The target is a cupin domain from Solirubrobacter.

Target sequence: MAALTSPSRSDSVGYGVTLTFETLGADAPLRVRPWDDTLLRVIDGVIALRFDGEERLLSPGGEAIVPAGFHHTMCAVTGEARIVMGYRRAFKGAA

Starting antibody Fv, with heavy (HC) and light (LC) chains each numbered sequentially: VH: EVQLVESGGGLVQPGGSLRLSCAASGFSINDYFMHWVRQAPGKGLEWVASIFASDGGTYYADSVKGRFTISADTSKNTAYLQMNSLRAEDTAVYYCARGGLNRNVMTFAYWGQGTLVTVSS VL: DIQMTQSPSSLSASVGDRVTITCRASQSISNYLAWYQQKPGKAPKLLIYSASKLQSGVPSRFSGSRSGTDFTLTISSLQPEDFATYYCQQYYDPPVTFGQGTKVEIK

Predicted starting complex, target first:
Amino acid sequence: MAALTSPSRSDSVGYGVTLTFETLGADAPLRVRPWDDTLLRVIDGVIALRFDGEERLLSPGGEAIVPAGFHHTMCAVTGEARIVMGYRRAFKGAA
Amino acid sequence: EVQLVESGGGLVQPGGSLRLSCAASGFSINDYFMHWVRQAPGKGLEWVASIFASDGGTYYADSVKGRFTISADTSKNTAYLQMNSLRAEDTAVYYCARGGLNRNVMTFAYWGQGTLVTVSS
Amino acid sequence: DIQMTQSPSSLSASVGDRVTITCRASQSISNYLAWYQQKPGKAPKLLIYSASKLQSGVPSRFSGSRSGTDFTLTISSLQPEDFATYYCQQYYDPPVTFGQGTKVEIK
């Protein structure tokens, strides 16, 4: 969660991301953000994150970044899972 | 074989509306970004709108926000561009395109033949 | 918005010539640059993506390169079918923007 700052504020560039909470089920619809990296942290349950030909299992406290443009899926392995998610404008996360 | 076929262009008066269709074959539009790019007669290319049907993400150029709506019907494998409040400057050939992959999703890897929209009194 | 400035606006060349078209971005766009070819009355065709990667089916006489914010499309030996208008496109940041085009004509 180090890259996430505030769920009530949205920034167009630079620092700061809007945090959202999402409950994931077994469905794994394909997702993509064309301009933003997706930053996520698992709060509860276990998820399977798939992108770039790889699958990663993430348990509570696990973190991942999906780069902008990458098609990915996220689903709960344990029935349901809760995550915190934020979007950061791609290639500007170092700034 | 990837194919995109646009339809729905025509002559319309200012303030009017048109709906463009892009029928896709050879792939599922649920798996790719679909784009509309337009070209005014004798002019260059201008991105108009993009959709990723699977997650419902939509993206618009400022010149069309609030007037145009991009949508998709995955059961018909067809993307749409609803154009309202049309202006003379919207006159163009409208192309449908399928995006690239990964970091290249906002490129235009495959194109349809285009459909002409003319907005004139 | 990121502006893409192409040069030249047009050029005349003969079959067999080496042709170079330049596109300059108004800010850093990394390698998020594509090149398109368009013939009159036809849809554009993707030639190059990621600044230098050749799209499937595109002849190897086409190449792309980057130096900072300057991008170059090179046609090593111009063929009759290469007379067209060429556009660069950045896809680093919204909105997606194109250069104004470079028309390559028969001399």

Every structure and change in binding here is a computer prediction, not a measurement.

## Round 1: HC 54 and 105

Relative to the starting design, our first template, is the HC S54->H, HC V105->A variant a tighter or a looser binder?

Prediction: Much looser.

In the template, S54 in CDR-H2 rests on target L30 and hydrogen-bonds to its backbone, while V105 in CDR-H3 packs against target P34 and G69. The variant cannot be placed reliably. Histidine may crowd the serine's site, and alanine offers less packing surface, but either could be responsible.

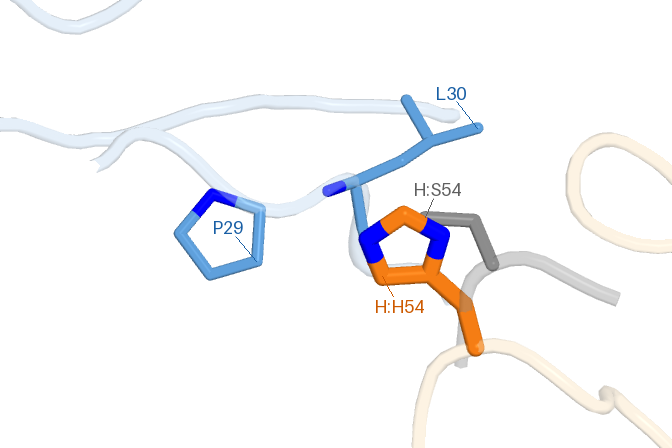
HC S54->H beside target P29 and L30, with the old side chain gray, the new one orange and target residues blue. Only one of the repeated predictions is pictured each time, with dashes for its possible hydrogen bonds; the text follows the consensus of the predictions, so the two can differ.

## Round 2: HC 33 and 105

Do HC F33->P and HC V105->I together improve binding?

Prediction: No, they are a large regression.

F33 in CDR-H1 lies against target V32 and P34, sharing the latter with HC V105. No dependable bound structure emerges. Proline removes the aromatic ring and constrains the backbone, while isoleucine adds bulk, so the pair plausibly disturbs this hydrophobic patch.

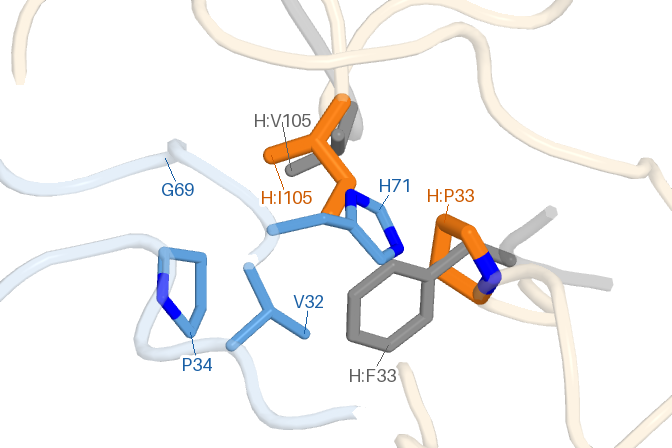
HC V105->I and HC F33->P with target V32, P34, G69 and H71.

## Round 3: LC 94

Is LC P94->R deleterious to binding?

Prediction: No, it is about neutral.

P94 in CDR-L3 touches target W35 and R89. Arginine still packs on W35 but brings a positive charge close to R89, so useful packing and repulsion may offset each other. The template stays.

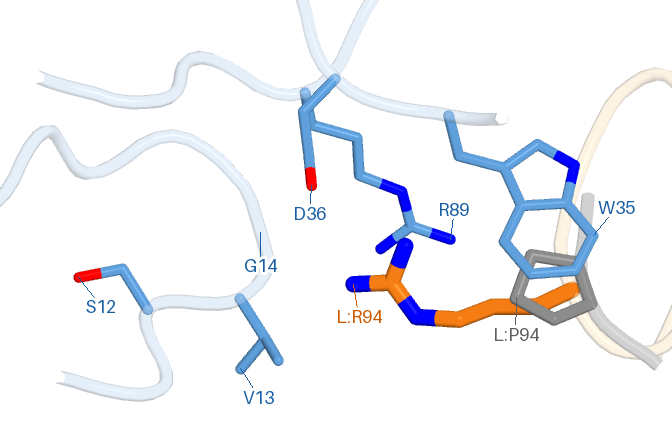
LC P94->R near target W35, D36 and R89.

## Round 4: HC 102 and LC 92

How would binding shift with HC N102->D and LC Y92->F?

Prediction: It would probably not shift.

Both replacements preserve the side chain's general shape. HC 102 stays against target F70, and LC 92 against target K92. New hydrogen bonds to K92, from LC F92 and LC S30, bring no net benefit, and neither replacement is kept.

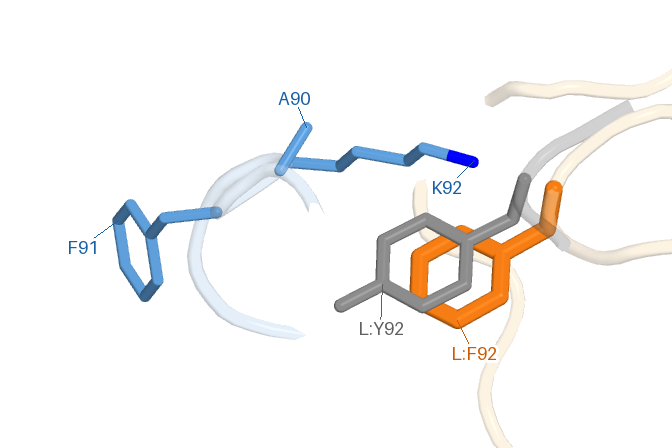
LC Y92->F beside target A90, F91 and K92.

## Round 5: HC 59 and LC 93

Is the HC Y59->L, LC D93->N variant tighter or looser than the template?

Prediction: Far looser.

Y59 in CDR-H2 covers target P34 and W35, and D93 forms salt bridges with target R89 and K92. The variant's position on the target is uncertain. It gives up both a broad ring and a complementary charge, and either loss could be costly.

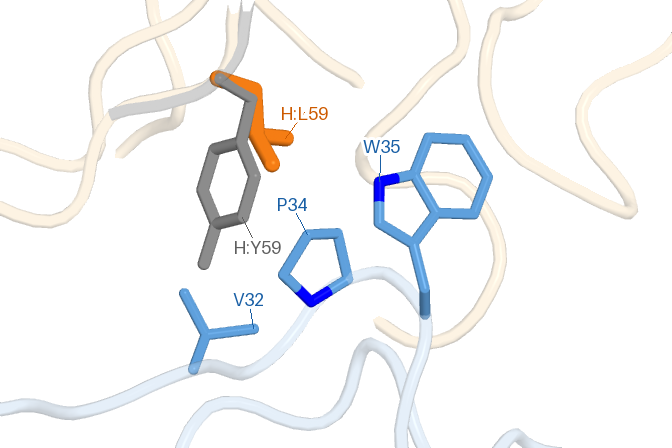
HC Y59->L, laid onto the template's pose, with target V32, P34 and W35.

## Round 6: HC 101

Does HC L101->R represent an improvement in binding?

Prediction: No, binding is neither better nor worse.

L101 in CDR-H3 has no consistent contact with the target. Arginine only grazes target H71, and neighboring HC N102 loses its packing on target F70. The extra length and charge seem to buy little, and the template stands.

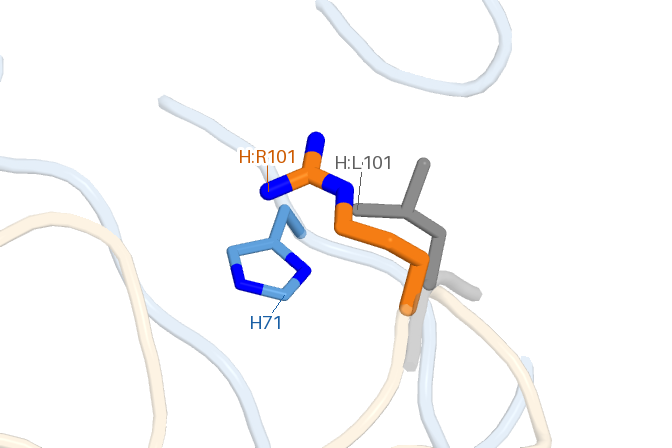
HC L101->R near target H71.

## Round 7: HC 33 and LC 32

Is the pairing of HC F33->R with LC Y32->A deleterious?

Prediction: Yes, severely.

No trustworthy complex forms in the model. Arginine puts a charge where F33 meets nonpolar target V32 and P34, a likely mismatch. Y32 in CDR-L1 makes no lasting target contact, but it could support nearby loops, so its removal may also matter.

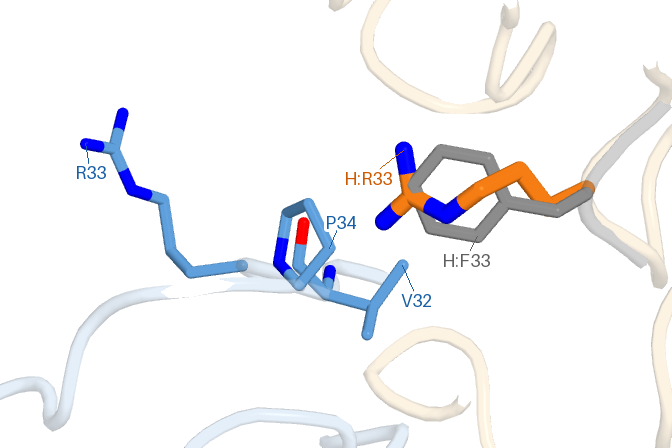
HC F33->R, laid onto the template's pose, with target V32, R33 and P34.

## Round 8: HC 54 and LC 92

How would binding shift if the binder took on HC S54->W and LC Y92->M?

Prediction: It would likely weaken sharply.

The binding mode is left unresolved. Tryptophan removes the small hydroxyl that reaches the backbone of target L30, and methionine replaces the ring against target K92. Both large residues tried at HC 54 accompany steep losses, suggesting limited room, though neither is tested alone.

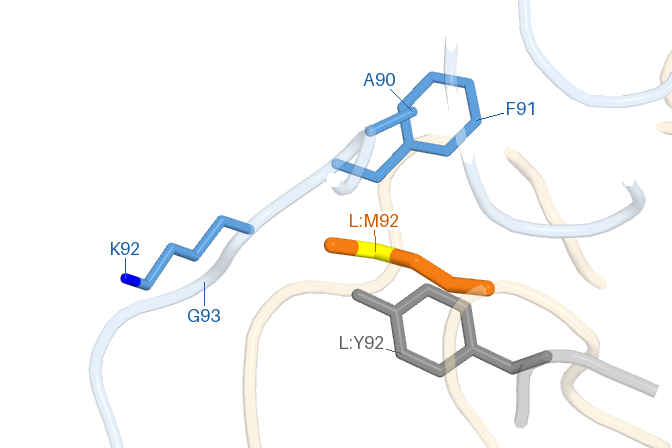
LC Y92->M with target A90, F91, K92 and G93.

## Round 9: LC 92 and 94

Is the LC Y92->S, LC P94->V variant a tighter or a looser binder?

Prediction: Looser, by a wide margin.

The template's CDR-L3 meets target K92 through Y92, and target W35 and R89 through P94. The variant finds no convincing placement. Round 3 shows that proline is dispensable, so the trouble may be serine's small size, valine's branching or their combination.

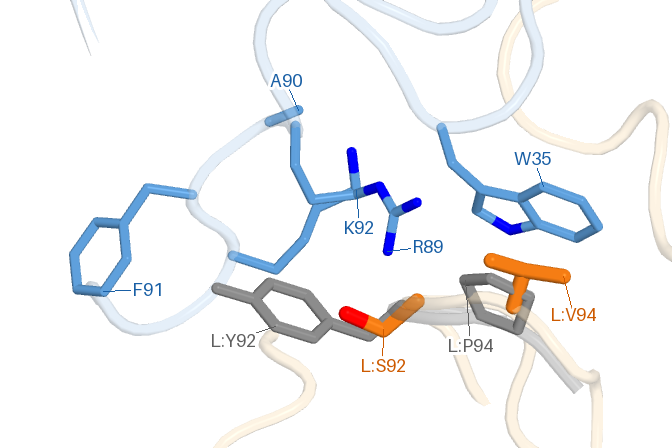
LC Y92->S and LC P94->V with target W35 and R89 through K92.

## Round 10: LC 92

Does LC Y92->R improve binding?

Prediction: Yes, it is an improvement.

Position 92 leaves target K92 and packs on target A90 and F91, while LC Y91 gains a backbone hydrogen bond to target W35. Arginine's long arm and flat charged tip can lie along an aromatic ring, which may explain the gain. This variant becomes the template.

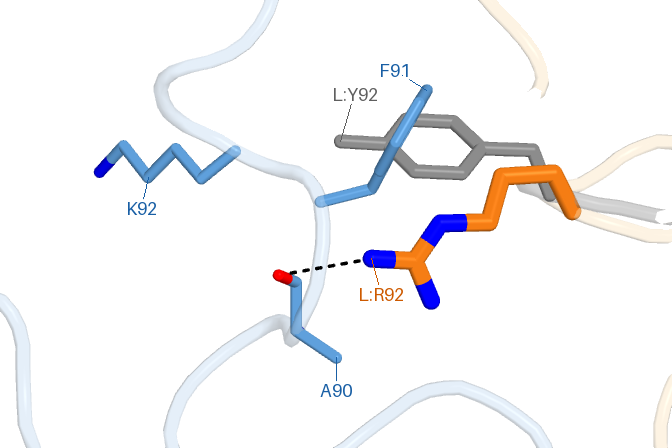
LC Y92->R beside target A90, F91 and K92.

## Round 11: HC 31 and 52

Are HC D31->T and HC F52->L deleterious together?

Prediction: Yes, they weaken binding.

D31 in CDR-H1 makes a backbone hydrogen bond to target H71, whereas threonine packs on target L30 instead. F52 in CDR-H2 spans target L30, R31, V32 and H71, but the smaller leucine reaches only R31 and V32. Both changes loosen the hold on H71, a possible cause of the loss.

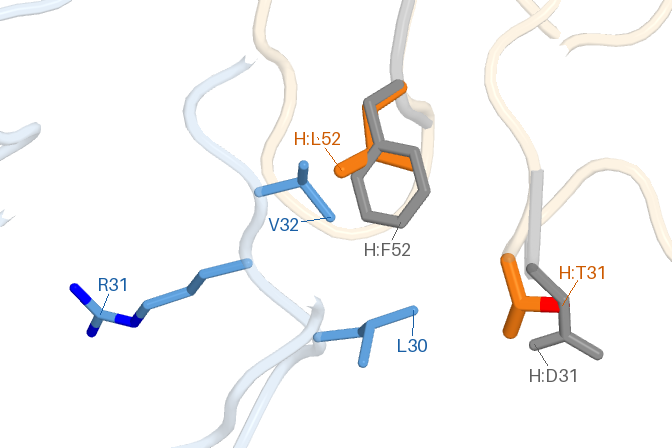
HC F52->L and HC D31->T with target L30, R31 and V32, the old binder laid onto the new pose.

## Round 12: HC 101 and LC 94

How would binding shift with HC L101->Y and LC P94->R?

Prediction: It would probably strengthen.

Tyrosine packs on target H71, which leucine does not reach, and HC N102 gains a hydrogen bond to the H71 backbone. LC R94 keeps target W35 but lets go of R89, and the bond from LC Y91 to W35 disappears. Since LC P94->R alone is neutral in round 3, the new ring is the likelier contributor, although the template has since changed. Both replacements are carried forward.

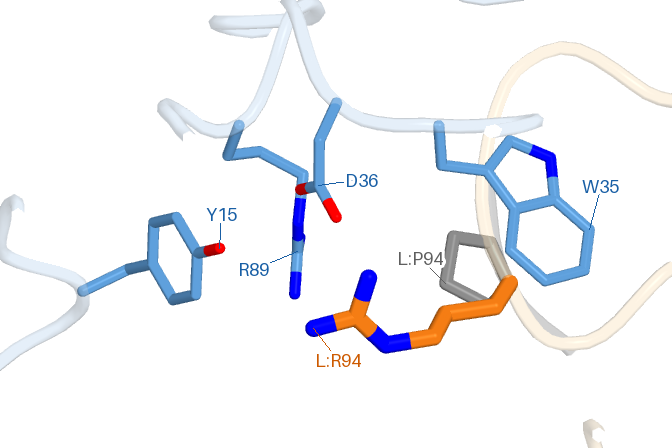
LC P94->R with target Y15, W35, D36 and R89.

## Round 13: HC 33 and 102

Is the HC F33->Y, HC N102->D variant tighter or looser than the template?

Prediction: Tighter.

Y33 preserves the ring against target V32 and P34. D102 stays on target F70 and extends the hydrogen bonding to both backbone and side chain of target H71, which may outweigh its closeness to the negative target D52. HC V105 now also touches H71, and LC R94 packs on target R89.

Aspartate shows no benefit in round 4, so its value may depend on its neighbors, or Y33 may supply the gain. Both join the template.

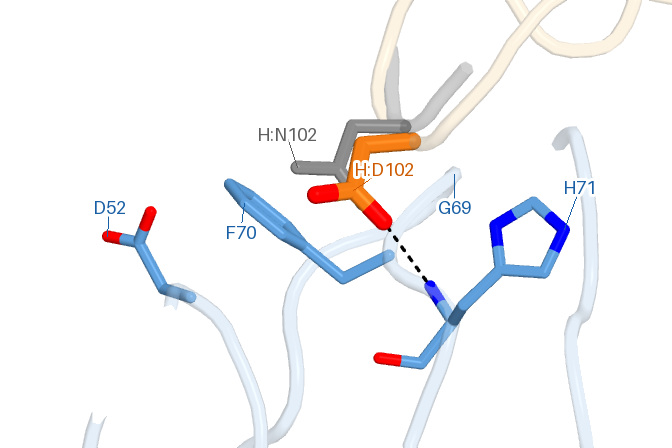
HC N102->D among target D52, G69, F70 and H71.

## Round 14: HC 31 and LC 92

Do HC D31->F and LC R92->W improve binding?

Prediction: No, they are a regression.

F31 packs on target L30, which D31 only brushes. W92, however, moves off target F91 toward K92 and G93. LC I2 and Q27 also lose F91, and HC V105 loses target V32. Breaking up the cluster around F91 plausibly costs more than the new rings provide.

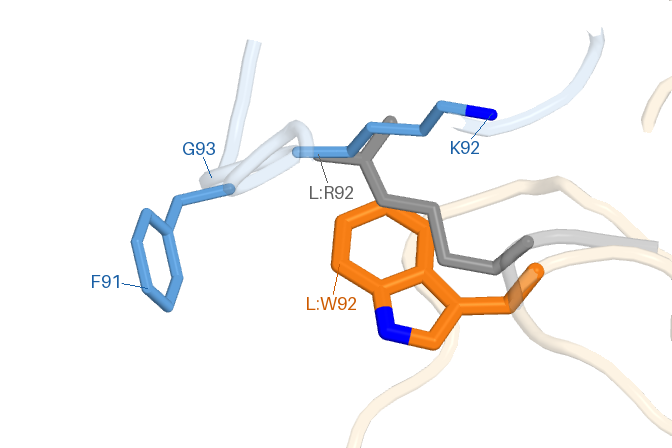
LC R92->W with target F91, K92 and G93.

## Round 15: HC 33 and LC 94

Is it deleterious to restore the starting residues through HC Y33->F and LC R94->P?

Prediction: Yes, binding weakens.

F33 still meets target V32 and P34, and P94 meets target W35 and R89 without the repulsion, so the direct contacts do not explain the loss. Elsewhere, LC R92 gains a hydrogen bond to the backbone of target A90, but HC V105 loses target H71, and LC I2 and Q27 lose target F91. The effect may be indirect, and the template keeps Y33 and R94.

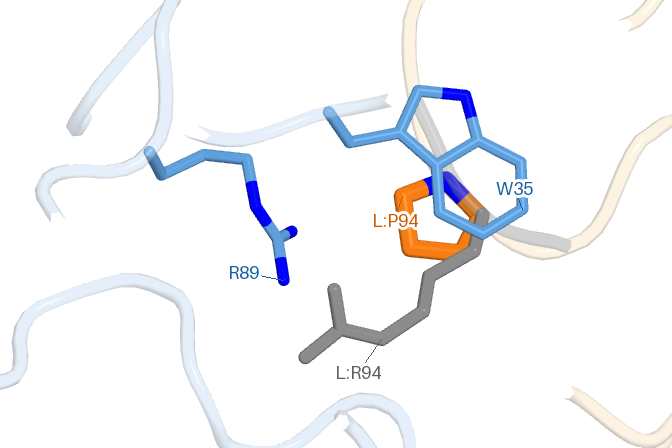
LC R94->P with target W35 and R89, the old binder laid onto the new pose.

## What the target wants

The best design comes from round 13 and carries HC F33->Y, L101->Y and N102->D with LC Y92->R and P94->R. It is predicted to bind far better than the start, with a confidently modelled interface.

Final sequence: VH: EVQLVESGGGLVQPGGSLRLSCAASGFSINDYYMHWVRQAPGKGLEWVASIFASDGGTYYADSVKGRFTISADTSKNTAYLQMNSLRAEDTAVYYCARGGYDRNVMTFAYWGQGTLVTVSS VL: DIQMTQSPSSLSASVGDRVTITCRASQSISNYLAWYQQKPGKAPKLLIYSASKLQSGVPSRFSGSRSGTDFTLTISSLQPEDFATYYCQQYRDRPVTFGQGTKVEIK

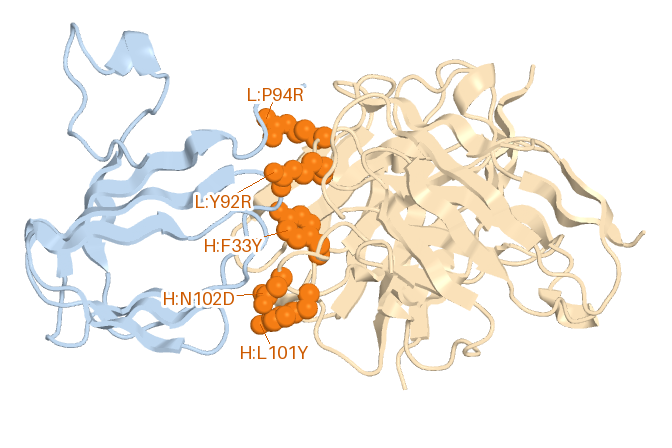
The final complex, with the target pale blue, the binder pale orange and changed side chains as orange spheres.

Along the target loop from L30 to W35, the predictions favor aromatic rings at HC 33, 52 and 59, supported by nonpolar HC V105, HC M106 and LC V96. Polar HC S54 and D55 suit the loop's exposed backbone. At target F70 and H71, they favor a ring at HC 101 beside a short hydrogen-bonding residue at HC 102, with HC R103 against F70.

On the light chain, the clearest single preference is arginine at 92, which joins LC I2 and Q27 around target F91. Acidic LC D93 pairs with target R89, and LC R94 packs on target W35.

The predictions disfavor variants with bulk at HC 54, no ring at HC 33, 52 or 59, no charge at LC 93, or a shift away from target F91. These cautions all come from paired replacements, so each remains tentative for any one position.